Engineer: The target is glutaredoxin, a small redox protein, and the binder is a nanobody.

Target: MANIEIYTKATCPFCHRAKALLNSKGVSFQELPIDGDAVKREEMIKRSGRTTVPQIFIDAQHIGGCDDLYALDARGGLDPLLS

Starting binder: QLQLVESGGGLVQAGGSLRLSCTASGSYILIGWFRQGPGKEREFVAVIDTDEGLTYYVDSVKGRFTISRDNAKNTLYLQMNSLKSEDTAVYYCAALARSNDDDFYWGKGTRVTVSS

Where do they meet?

Analyst: Mainly along the target's helical stretch from Pro13 to Ser24 and nearby loops. Numbering is sequential along each chain, not an antibody scheme. All structures and binding outcomes here come from computation rather than measurement.

Engineer: What does swapping binder Phe104 to Tyr do to binding?

Analyst: Improvement, predicted to be large. Both rings sit against target Thr11, Pro13 and His16, but tyrosine adds a hydrogen bond to His16, which probably explains the gain. Binder Phe34 also reaches His16, while binder Trp106 leaves Thr11. This mutant becomes the parent sequence, the baseline until another beats it.

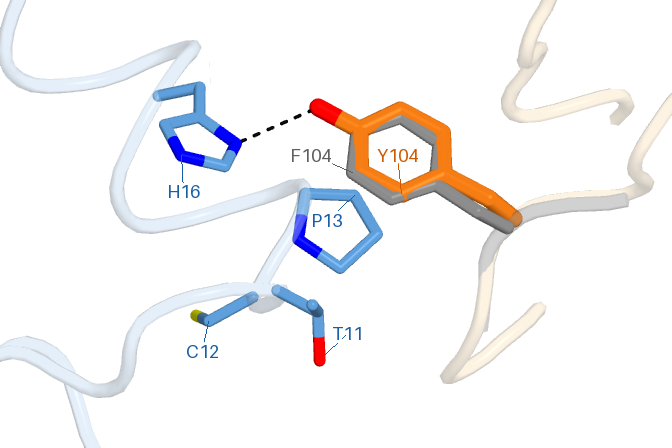
Phe104 to Tyr, with the old side chain gray, the new one orange, and target Thr11, Pro13 and His16 blue. Here and below, any dashes link polar atoms that lie close in one sampled model; the text follows the consensus of the predictions, so the two can differ.

Engineer: If we introduce Asp49 to Arg and Thr55 to Phe, should the binder improve?

Analyst: No, expect a steep decline. In the parent sequence, Asp49 grazes target Tyr70 and Thr55 makes a backbone hydrogen bond to target Asn23. The mutant has no reliable placement. Repulsion between Arg49 and target Arg17 is plausible, but either swap could be responsible.

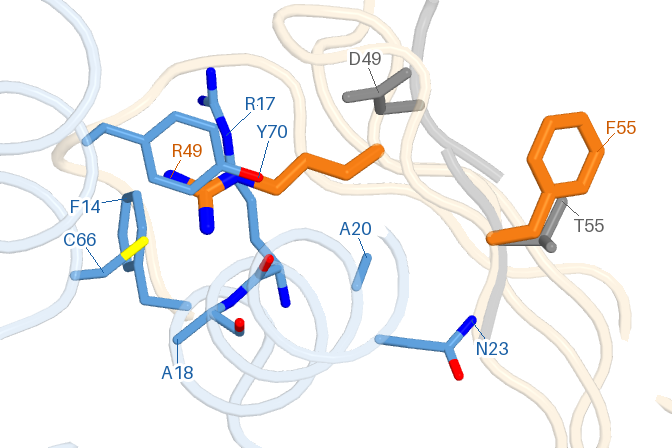
Asp49 to Arg and Thr55 to Phe, overlaid on the parent pose near target Arg17, Asn23 and Tyr70.

Engineer: Does Leu54 to Ser with Asp101 to His weaken binding?

Analyst: Yes, sharply, in the prediction. Leucine covers target Ala20, Leu21 and Ser24, whereas serine keeps only Ala20, and binder Tyr104 loses target Thr11. Position 101 skims target Phe14 either way, so lost nonpolar packing at 54 is the likelier cause.

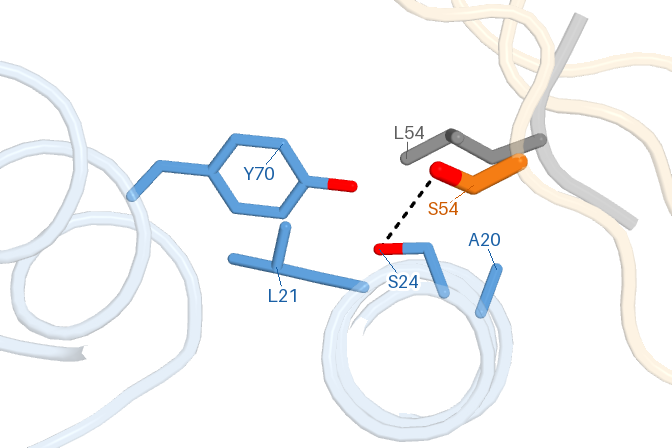
Leu54 to Ser beside target Ala20, Leu21 and Ser24.

Engineer: Is Tyr28 to Ala with Glu52 to Tyr stronger or weaker than the parent sequence?

Analyst: Stronger, as modelled. Glu52 has no lasting contact, but Tyr52 rests against target Tyr70, and binder Ile29 now meets target Arg17. Position 28 holds no steady contact in either form. The aromatic pairing may supply the gain, though neither swap is tested alone. Both carry forward.

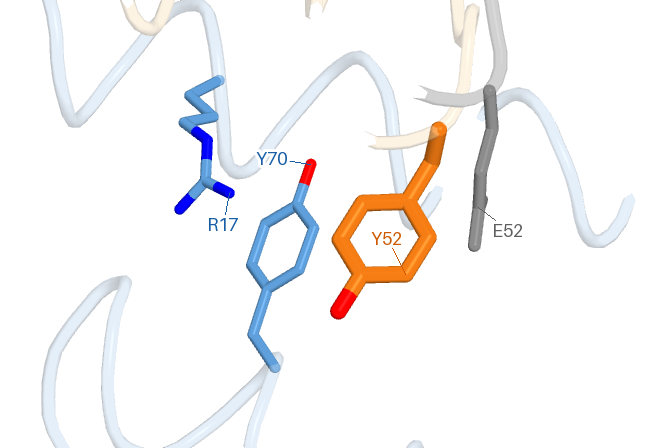
Glu52 to Tyr beside target Arg17 and Tyr70.

Engineer: What is the verdict on Leu54 to Gly with Tyr104 to Leu?

Analyst: Decline, predicted to be severe, with no dependable pose. Glycine has no side chain to cover target Ala20, Leu21 and Ser24, and leucine cannot reproduce tyrosine's hydrogen bond to target His16. Both losses may matter.

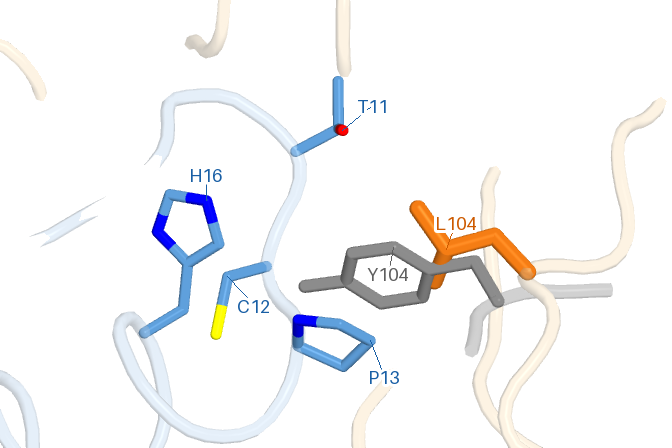
Tyr104 to Leu beside target Thr11, Pro13 and His16.

Engineer: Should we expect improvement from Asp51 to Glu with Asp102 to Trp?

Analyst: No, expect no meaningful change. Asp51's salt bridge to target Arg17 fades to a glancing contact, and binder Ile29 loses that arginine. Asp102 brushes target Pro13 and Phe14, tryptophan only Pro13. The contacts don't explain why these losses cost so little. Neither swap is kept.

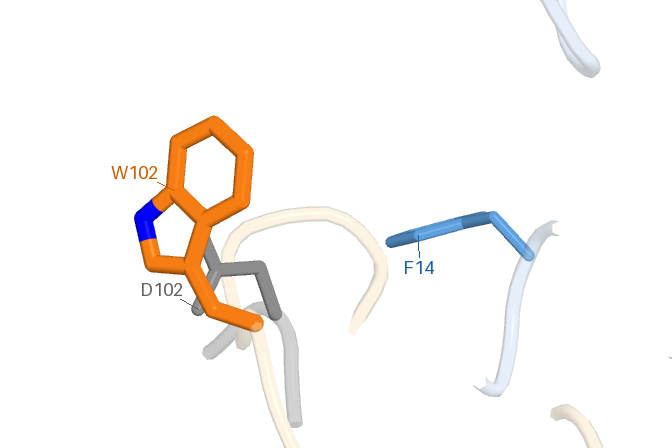
Asp102 to Trp beside target Phe14.

Engineer: Does Asp103 to Ala weaken binding?

Analyst: No, predicted binding looks unaffected. Aspartate only grazes target Thr11 and Pro13, and alanine still grazes Pro13, while binder Asp102 settles against target Phe14. The charge at 103 seems dispensable, but the parent sequence stays.

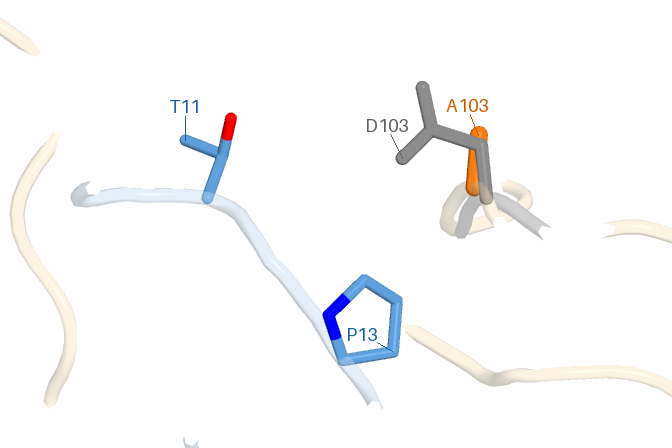
Asp103 to Ala beside target Thr11 and Pro13.

Engineer: Is the mutant with Leu30 to Ser and Tyr104 to Leu stronger or weaker?

Analyst: Much weaker by prediction, and its placement is uncertain. Leu30 normally lies against target Pro13 and Arg17. Small, polar serine probably covers them poorly, while Leu104 lacks the hydroxyl that bonds to target His16.

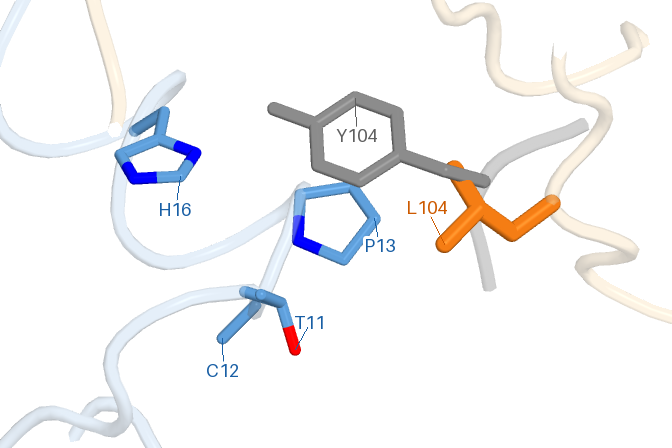
Tyr104 to Leu, overlaid on the parent pose near target Thr11, Pro13 and His16.

Engineer: Sum up Tyr56 to Trp with Asp102 to Trp.

Analyst: Decline, as computed. Trp56 keeps tyrosine's target partners, Lys19, Ala20, Asn23 and Phe29, and Trp102 presses on target Phe14, which aspartate only brushes. Those contacts don't explain the drop. Since Trp102 also appears in a neutral mutant, I suspect the bulkier ring at 56.

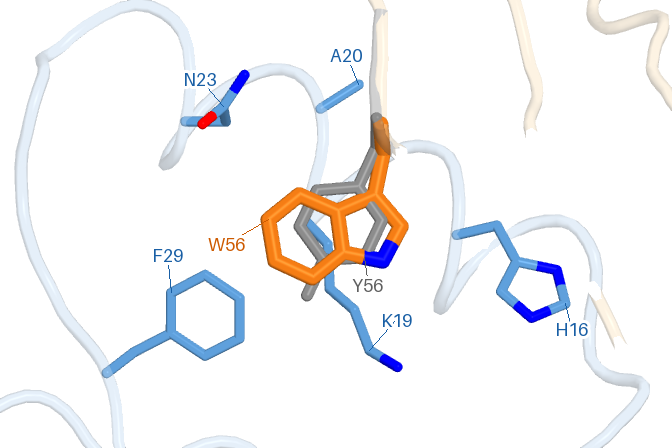
Tyr56 to Trp among target Lys19, Ala20, Asn23 and Phe29.

Engineer: Would Tyr56 to Asn improve the binder?

Analyst: No, expect a large decline. Asparagine keeps target Ala20 and hydrogen-bonds to Asn23, but gives up Lys19 and Phe29. Binder Thr55 also loses its backbone bond to target Asn23, and binder Ile29 leaves target Arg17. A new hydrogen bond apparently cannot replace the ring's broad surface.

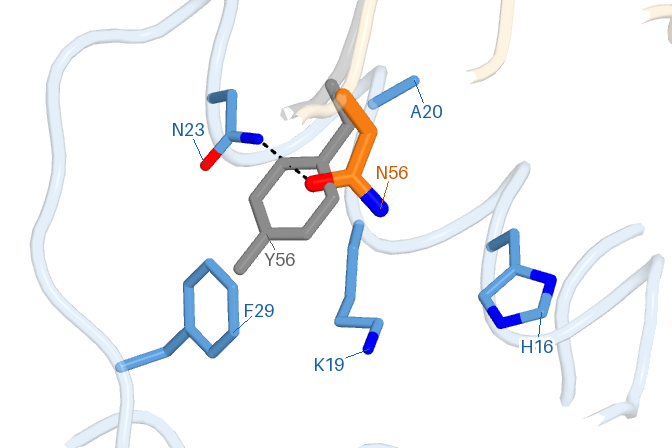
Tyr56 to Asn among target Lys19, Ala20, Asn23 and Phe29.

Engineer: Does Leu30 to Asp with Tyr104 to Met weaken binding?

Analyst: Yes, the predicted loss is large, and no convincing complex emerges. Aspartate brings charge where leucine covers target Pro13 and Arg17, and methionine lacks tyrosine's ring and hydroxyl for target His16. Any attraction to Arg17 seems insufficient to compensate.

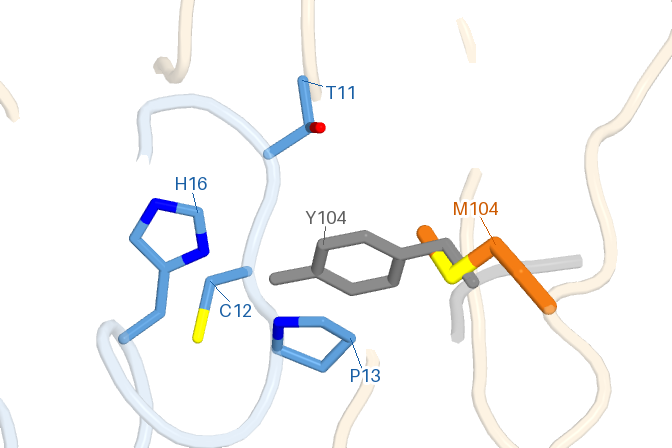
Tyr104 to Met, overlaid on the parent pose near target Thr11, Pro13 and His16.

Engineer: Is Tyr56 to Trp with Tyr104 to Pro stronger or weaker than the parent sequence?

Analyst: Far weaker, as modelled, with no trustworthy pose. Proline probably cannot span target Thr11, Pro13 and His16 as tyrosine does, and it may distort the binder's loop. Extra bulk at 56, beside target Lys19 and Phe29, could contribute.

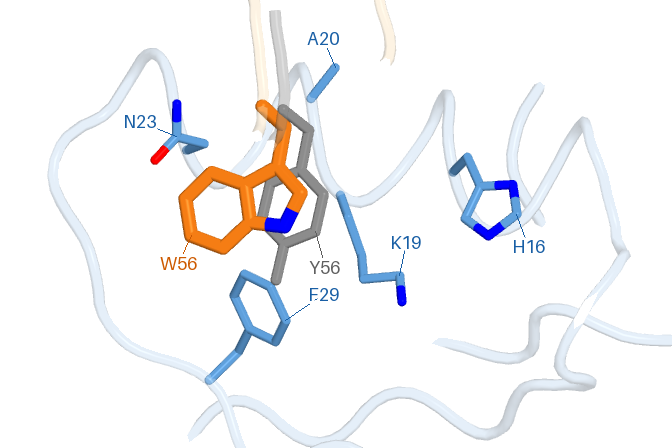
Tyr56 to Trp, overlaid on the parent pose near target Lys19, Asn23 and Phe29.

Engineer: Give me a verdict on Val47 to His with Leu54 to Phe.

Analyst: Decline, expected to be large. Val47 ordinarily meets target His16, and Leu54 lies along target Ala20, Leu21 and Ser24. Larger rings might crowd the helix, but the mutant's pose is too uncertain to say.

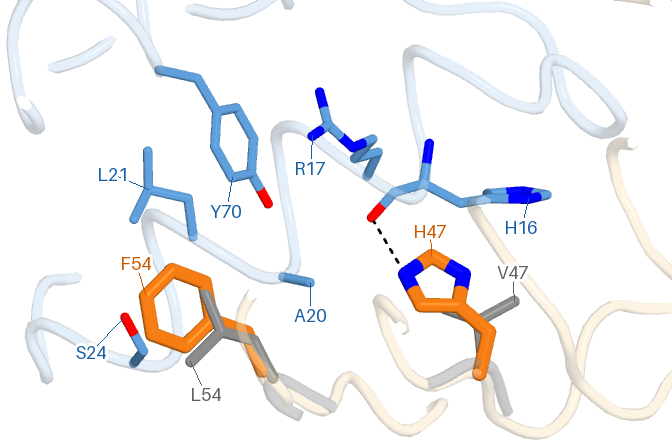
Val47 to His and Leu54 to Phe near target His16, Ala20, Leu21 and Ser24.

Engineer: Should Val47 to Asp alone improve binding?

Analyst: No, expect a major decline, with no well-defined pose. Valine offers target His16 a compact nonpolar surface. Burying a charge there, away from water, is probably costly.

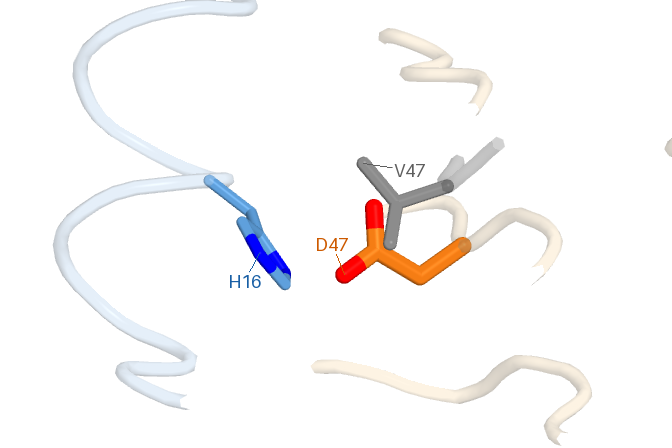
Val47 to Asp beside target His16.

Engineer: Does Tyr56 to Arg with Leu96 to Thr weaken binding?

Analyst: Yes, greatly, in the prediction. Arg56 hydrogen-bonds to target His16 and Asn23, but loses Phe29 and puts positive charge near Lys19. Thr96 keeps target Phe14 but loses Pro13. The binder shifts, bringing its Ile31 and Phe34 onto target Pro13 while its Ile29 and Leu30 lose contact. Repulsion and lost packing may both contribute.

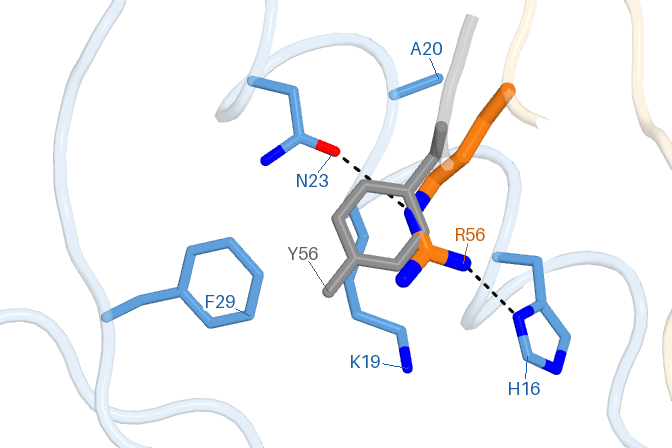
Tyr56 to Arg among target His16, Lys19, Asn23 and Phe29.

Engineer: Is the mutant with Leu54 to His and Asn100 to Gly stronger or weaker?

Analyst: Stronger, by prediction. Histidine keeps leucine's contacts with target Ala20, Leu21 and Ser24 and adds Tyr70, while binder Asp102 settles on target Phe14. Position 100 has no stable contact before or after. The ring's wider coverage may help, though glycine could also ease the loop's shape. Both swaps are kept.

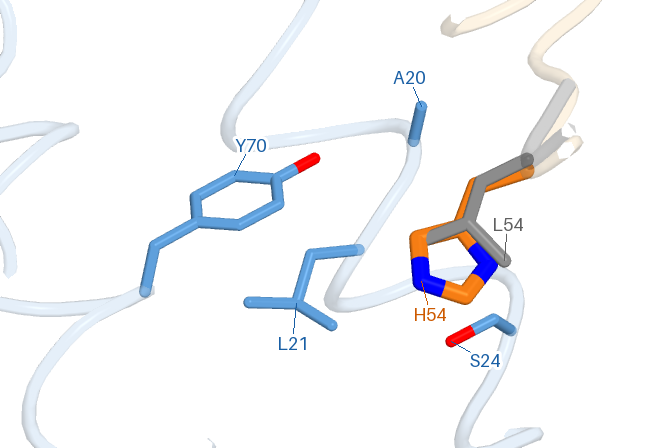
Leu54 to His beside target Ala20, Leu21, Ser24 and Tyr70.

Engineer: Which design comes out best overall?

Analyst: The one combining Tyr28 to Ala, Glu52 to Tyr, Leu54 to His, Asn100 to Gly and Phe104 to Tyr. It is predicted to bind far better than the start, with a confidently modelled interface.

Final binder: QLQLVESGGGLVQAGGSLRLSCTASGSAILIGWFRQGPGKEREFVAVIDTDYGHTYYVDSVKGRFTISRDNAKNTLYLQMNSLKSEDTAVYYCAALARSGDDDYYWGKGTRVTVSS

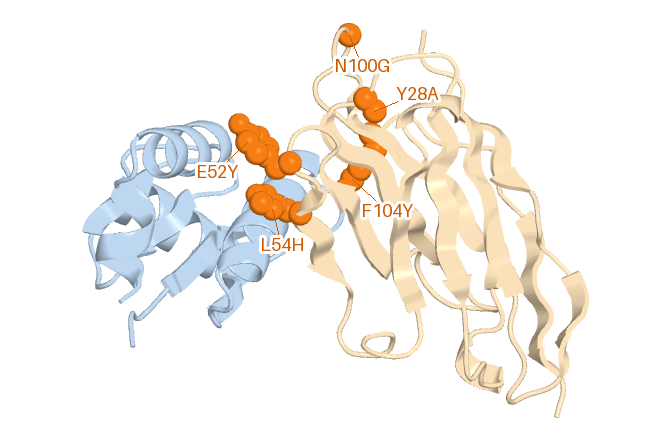
The final complex, with the target pale blue, the binder pale orange and side chains that differ from the start as orange spheres.

Engineer: What does this target want from a binder?

Analyst: The predictions favor tyrosine at binder position 104, hydrogen-bonded to target His16, with compact, nonpolar Val47 alongside. They favor tyrosine at 56, spanning target Lys19, Ala20, Asn23 and Phe29. With less certainty, because the swaps come paired, they favor histidine or leucine at 54 along the helix, an aromatic at 52 against target Tyr70, and leucines at 30 and 96 over target Pro13. Binder Asp49 and Asp51 form salt bridges with target Arg17, though Asp51's appears dispensable.

They argue against negative charge at 47, losing the ring at 56 or 104, and probably against very small side chains at 54 or positive charge beside target Arg17 and Lys19.